# Mutating a minibinder against a Leuconostoc plasmid mobilization protein

The target was a plasmid mobilization protein from Leuconostoc, or possibly one domain of it.

Target sequence: MLNNAPNREKNIQKKIFVSKDENEKITKIMAQVGSHNFSDYARKRLTDKKIYHLDLTEIKEITVAISSEYTELQKIGNNINQIAKSLNSSATEATKEMLSAYENELNVLQKALRKKLKKAVDGK

Starting binder: LDEVVAELDRLVEEHPDSPDVLVGAFLAKQAIKLYRTMAEILGFSDEAEREFAEAALDGVEAVAAGERDPNEMLSDMRDVHLRILRRLQ

All structures and binding changes here were predicted by computation, not measured.

## L74V

Binder L74, in helix 4, lay against target Y70, L73 and Q74. Predicted binding placed L74V level with the template (the best design so far, here the starting one), which was kept. Valine still reached Y70 and Q74 but not L73, suggesting that leucine's extra reach was dispensable.

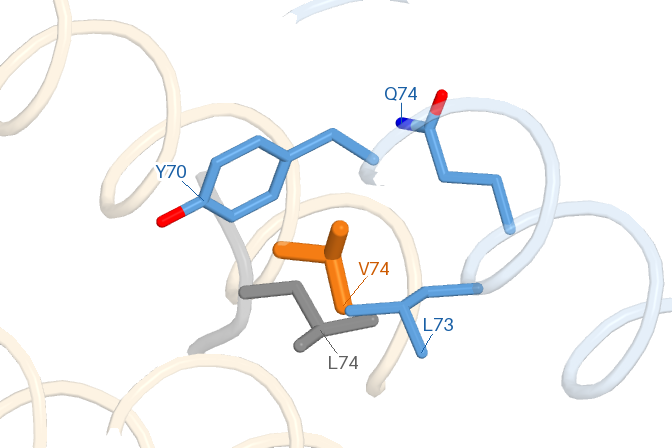
L74V beside target Y70, L73 and Q74, with the old side chain gray, the new one orange and target residues blue. The close-ups each come from a single predicted structure, whose polar contacts are dashed; the discussion ignores those that don't recur across predictions.

## K33R

K33, in binder helix 2, hydrogen-bonded to target N107. For predicted binding, K33R was neutral. Arginine kept that bond and also touched target Q110, so one long, positive side chain apparently served as well as the other.

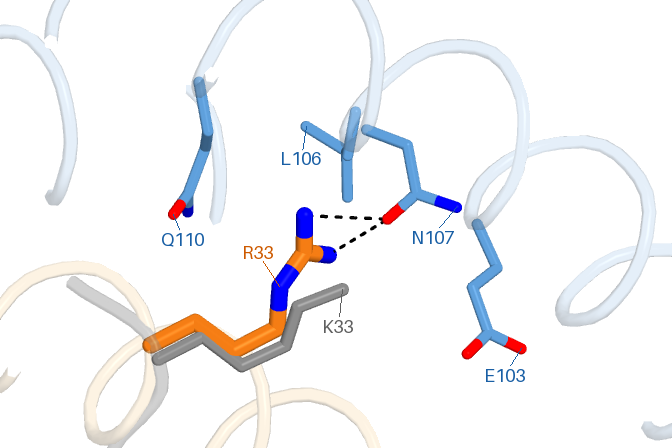
K33R with target E103, L106, N107 and Q110.

## L82A

L82, in binder helix 4, rested on target T63 and I66. What L82A did, basically, was leave modelled binding as it was. Alanine lost both contacts, but binder R78 gained hydrogen bonding to target S67, which may have compensated.

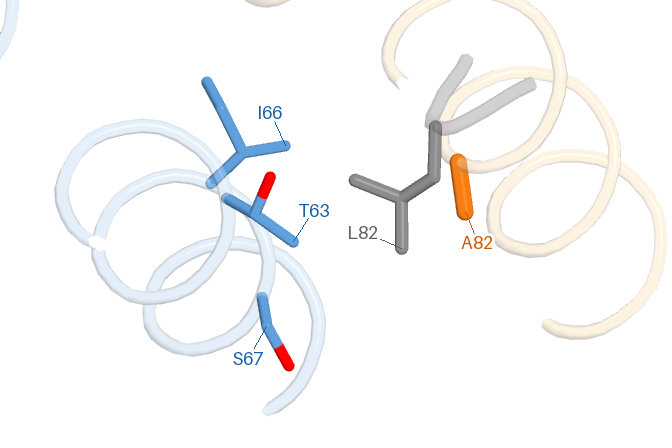
L82A with target T63, I66 and S67.

## V23T

V23, in binder helix 2, sat against target I80. The prediction placed V23T above the template, and this design took over that role. Threonine only grazed target G77, I80, T95 and L99, while nearby the backbone of binder D17 gained a hydrogen bond to target T92, and binder P19 reached T95. Threonine is about valine's size but more polar, so the gain may have come from a small resettling of this end of the helix.

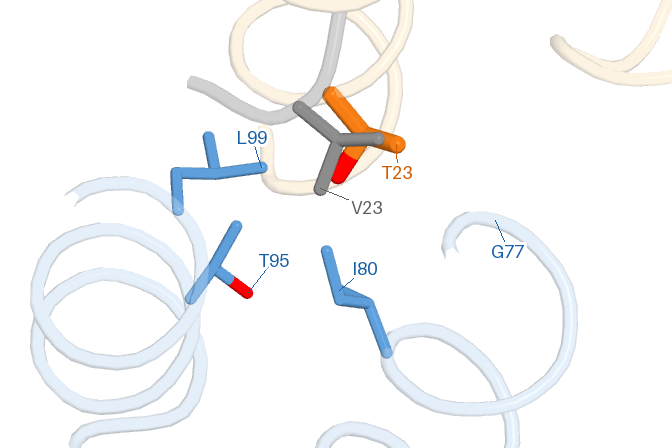
V23T among target G77, I80, T95 and L99.

## K33N+S75N

Binder K33 hydrogen-bonded to target N107, and binder S75, in helix 4, to target Q74. The pair of mutations was computed to be neutral. N75 kept the bond to Q74, whereas the shorter N33 lost N107 and only brushed target Q110. The bond to N107 therefore looked optional.

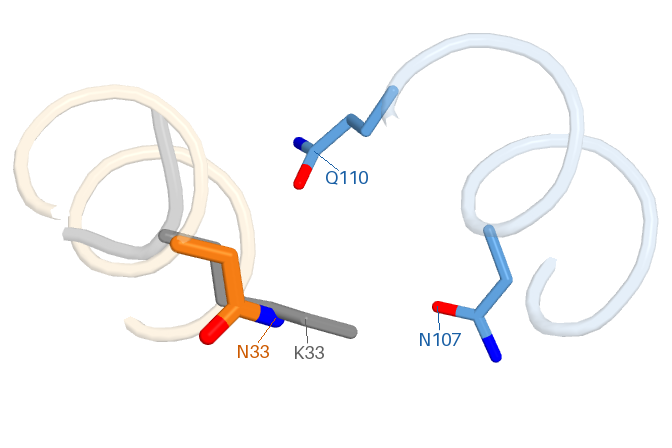
K33N with target N107 and Q110.

## L22S

L22, in binder helix 2, leaned on target T95 and K96. What L22S did was reduce predicted binding. Serine kept K96 but lost T95, probably because a small polar side chain could not cover the nonpolar parts of those residues as leucine had.

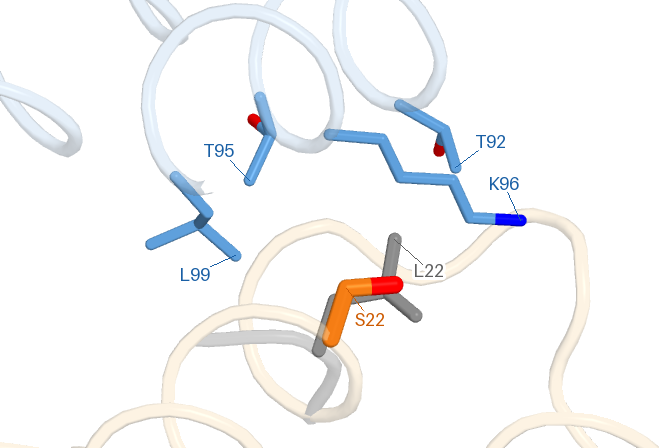
L22S with target T92, T95, K96 and L99.

## P19S

P19, early in binder helix 2, touched target A91 and T95. Modelling put P19S level with the template. Serine hydrogen-bonded to T95, plausibly an even trade for the nonpolar contact of the proline ring.

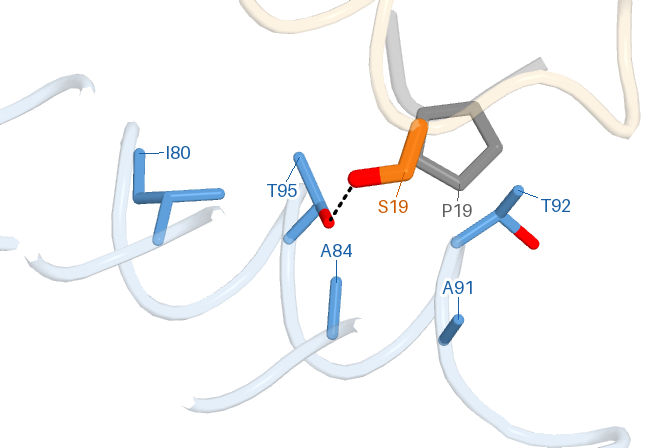
P19S with target A91, T92 and T95.

## L88A

L88, at the end of binder helix 4, made only glancing contact with target L54 and I59. For predicted binding, L88A was neutral. Alanine had no lasting contact with the target, but there was presumably little to lose.

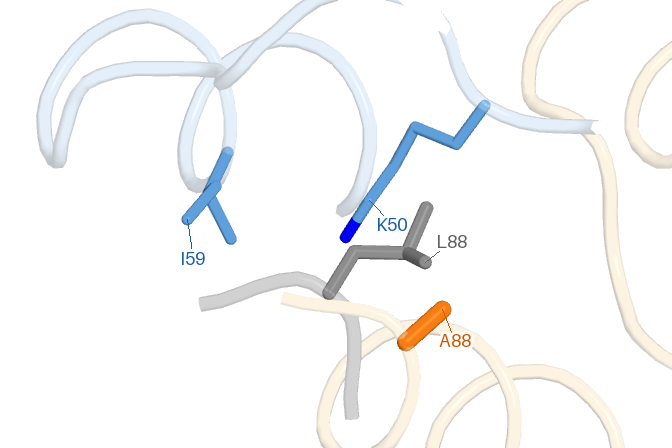
L88A with target K50 and I59.

## L88Y

The same binder leucine, loosely against target L54 and I59, next became tyrosine. This left expected binding about where it was. Y88 formed a backbone-to-backbone hydrogen bond with L54, perhaps offset by losses elsewhere, including binder P19's contact with target T95.

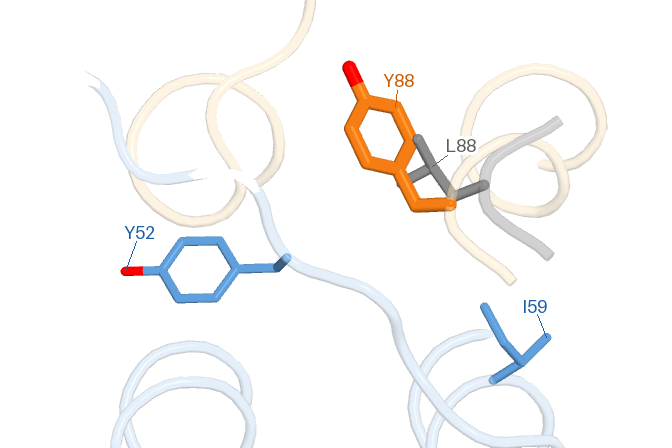
L88Y with target Y52 and I59.

## F52E

F52, in binder helix 3, only skimmed target Y70. The prediction placed F52E far below the template. No reliable bound arrangement emerged, so there were no new contacts to interpret. One possibility is that phenylalanine supported the binder's own hydrophobic core, where a charged glutamate would be costly.

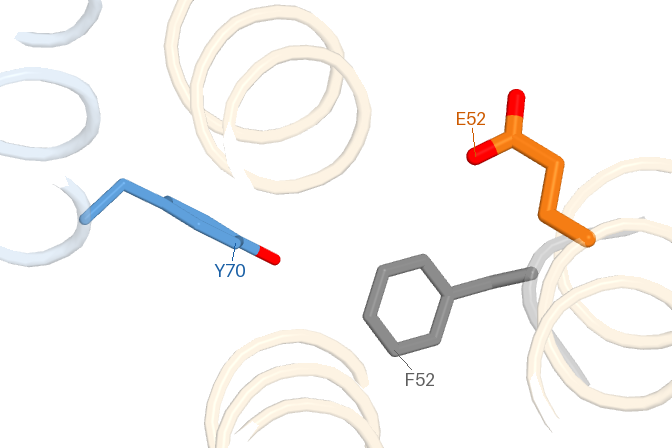
F52E overlaid on the earlier design's pose, with target Y70.

## L88M

Methionine replaced binder L88, which lightly touched target L54 and I59. For modelled binding, the mutation was neutral. The flexible side chain settled against L54, apparently too peripheral a contact to matter.

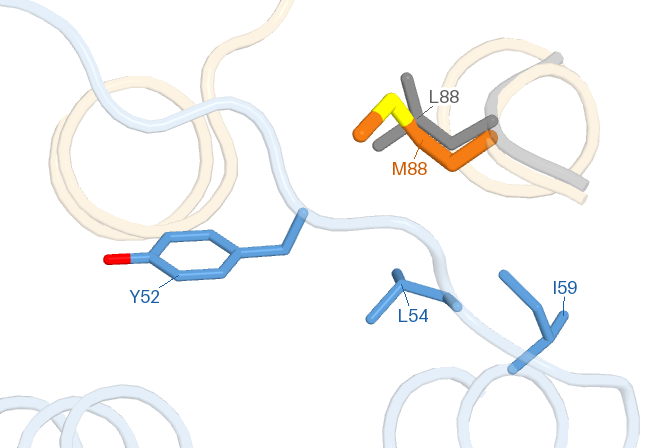
L88M with target Y52, L54 and I59.

## L27Y+L74M

Binder L27, in helix 2, met target L73, while binder L74 covered target Y70, L73 and Q74. Together, the mutations reduced predicted binding. M74 kept the same partners, and Y27 touched target L73, Q74 and G77 and hydrogen-bonded to the backbone of Q74 and N78.

Other contacts shifted too: binder D20 gained a salt bridge to target K85, while the D17 and P19 contacts that had arrived with V23T disappeared. The bulky tyrosine may have nudged the binder out of position, though neither mutation was tested alone.

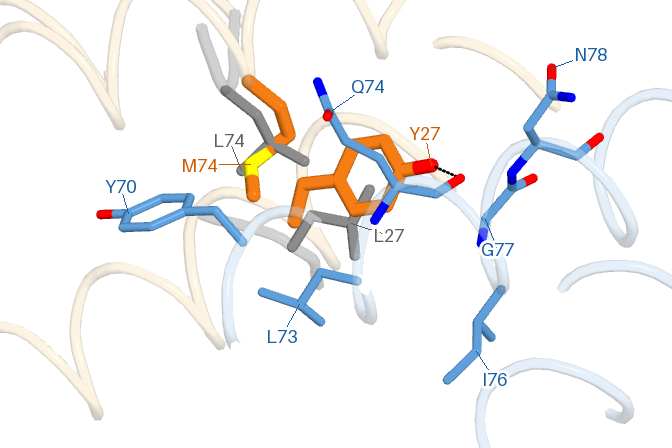
L27Y+L74M with target Y70, L73, Q74, G77 and N78.

## L42R+L82N

Binder L42, at the end of helix 2, contacted target I62, and binder L82 contacted target T63 and I66. The design was computed to be level with the template. R42 merely brushed target Y52 and L54, and N82 had no stable partner. Binder M38 shifted onto I62 from target L113 and L117, perhaps filling part of the gap.

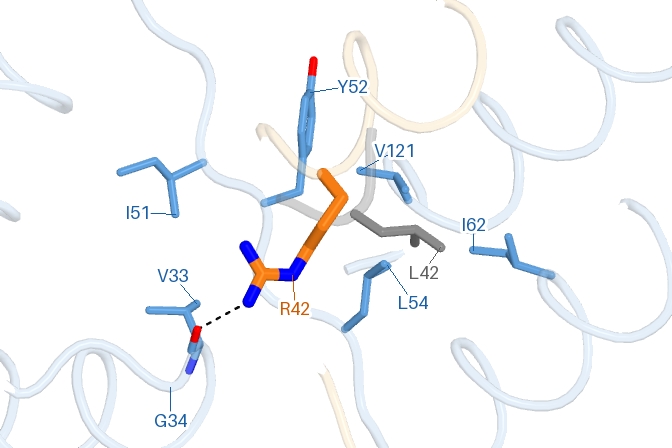
L42R with target Y52, L54 and I62.

## P19V+L88R

Binder P19 sat on target A91 and T95, while at the other end binder L88 grazed target L54 and I59. For predicted binding, P19V+L88R was beneficial, and both joined V23T in the template. V19 kept proline's partners and added target A84 and K85, and R88 rested against L54. Valine's broader nonpolar contact is a tempting explanation, since the other mutations at 88 had been neutral, but no design separated the two.

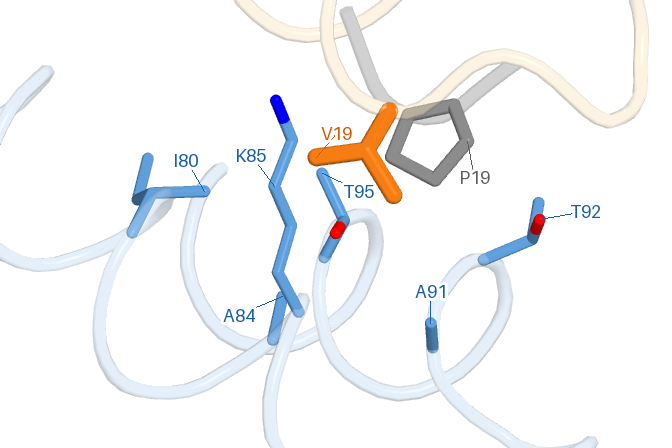
P19V with target A84, K85, A91 and T95.

## Q30N

Q30, midway along binder helix 2, lay against target L73 and L106, with a backbone hydrogen bond to target Q110. What Q30N did, basically, was boost predicted binding, and it was carried into the template. N30 kept L73 and L106 without that bond. Elsewhere, binder T37 reached target L113 and binder H81 hydrogen-bonded to target Y70, although binder L22 and F26 lost some contact. An amide shorter by one carbon may have let the helices sit together more comfortably.

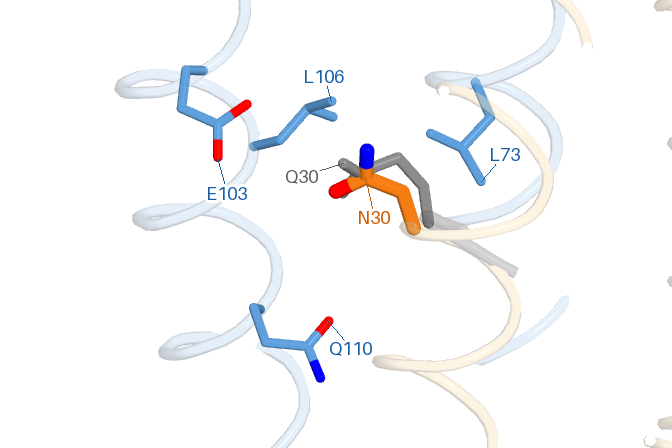
Q30N with target L73, E103, L106 and Q110.

## D20Y

D20, in binder helix 2, had no consistent target partner. Modelling placed D20Y below the template. Tyrosine found no partner either, and binder R78 actually gained contacts with target S67, T71 and Q74, so the contacts did not explain the drop. Aspartate often stabilizes the first turn of a helix, and its charge may also have suited target K85.

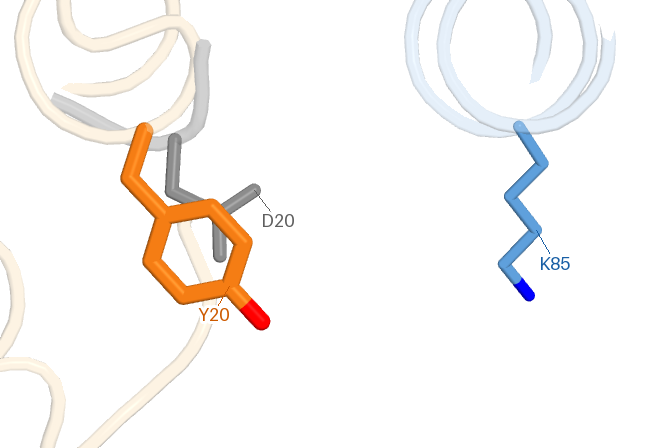
D20Y with target K85.

## G43V

G43, in the loop after binder helix 2, made no persistent contact with the target. G43V was predicted to be neutral. Valine made none either, and the loop seemingly had room for a branched side chain.

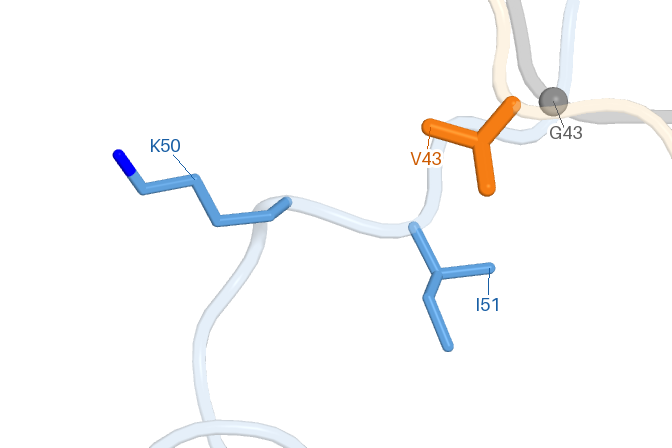
G43V with target K50 and I51.

## R86N

R86, in binder helix 4, just reached target I59. R86N left computed binding essentially unchanged. Asparagine faintly touched target I59 and T63, suggesting that arginine's length and charge had contributed little.

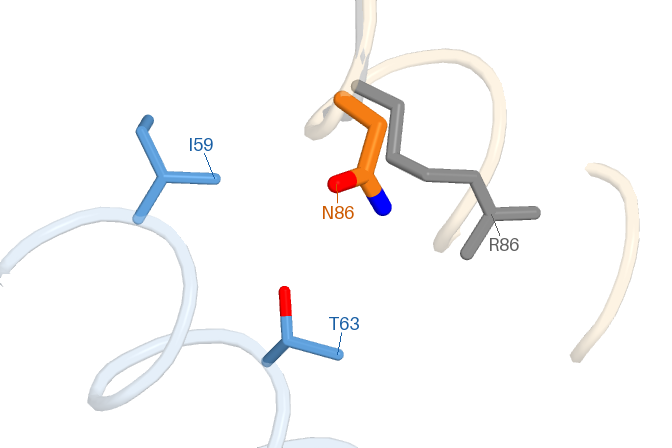
R86N with target I59 and T63, the old binder overlaid on the new pose.

## The final design and the target's preferences

The best design carried P19V+V23T+Q30N+L88R. Its predicted binding was far better than the starting binder's, and its interface was modelled with confidence.

Final sequence: LDEVVAELDRLVEEHPDSVDVLTGAFLAKNAIKLYRTMAEILGFSDEAEREFAEAALDGVEAVAAGERDPNEMLSDMRDVHLRILRRRQ

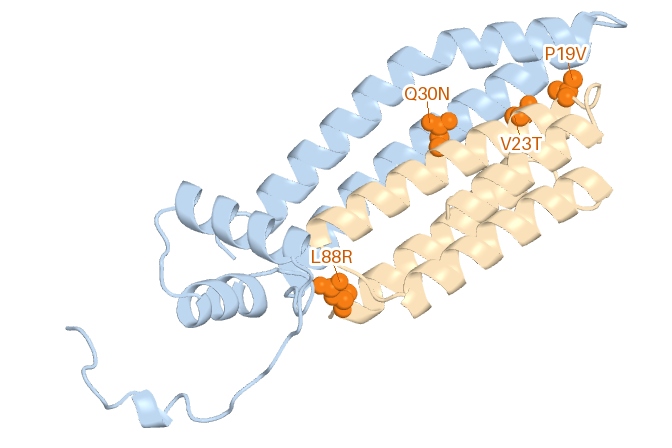
The final complex, with the target pale blue, the binder pale orange and the mutated side chains as orange spheres.

The predictions favored a largely hydrophobic face on binder helices 2 and 4. On helix 2, L22 covered target T95 and K96, F26 met L99 and L106, and L27 met L73 and I76, while binder L34, M38 and I41 continued the strip. On helix 4, L74, R78 and H81 gathered around target Y70, and binder L85 lay on target I59, I62 and T63. Salt bridges joined binder K33 to target E103 and binder E40 to target R114. Many of these positions were never mutated, so their roles rest on the modelled contacts alone.

Where alternatives were compared, the predictions favored compact polar residues at binder 23 and 30 (threonine and asparagine), leucine over serine at 22, and valine at 19 together with arginine at 88. Binder positions 33, 43, 82, 86 and 88 tolerated the replacements tried. The predictions argued against combining tyrosine at 27 with methionine at 74, and against D20Y and especially F52E, even though those two binder positions scarcely met the target.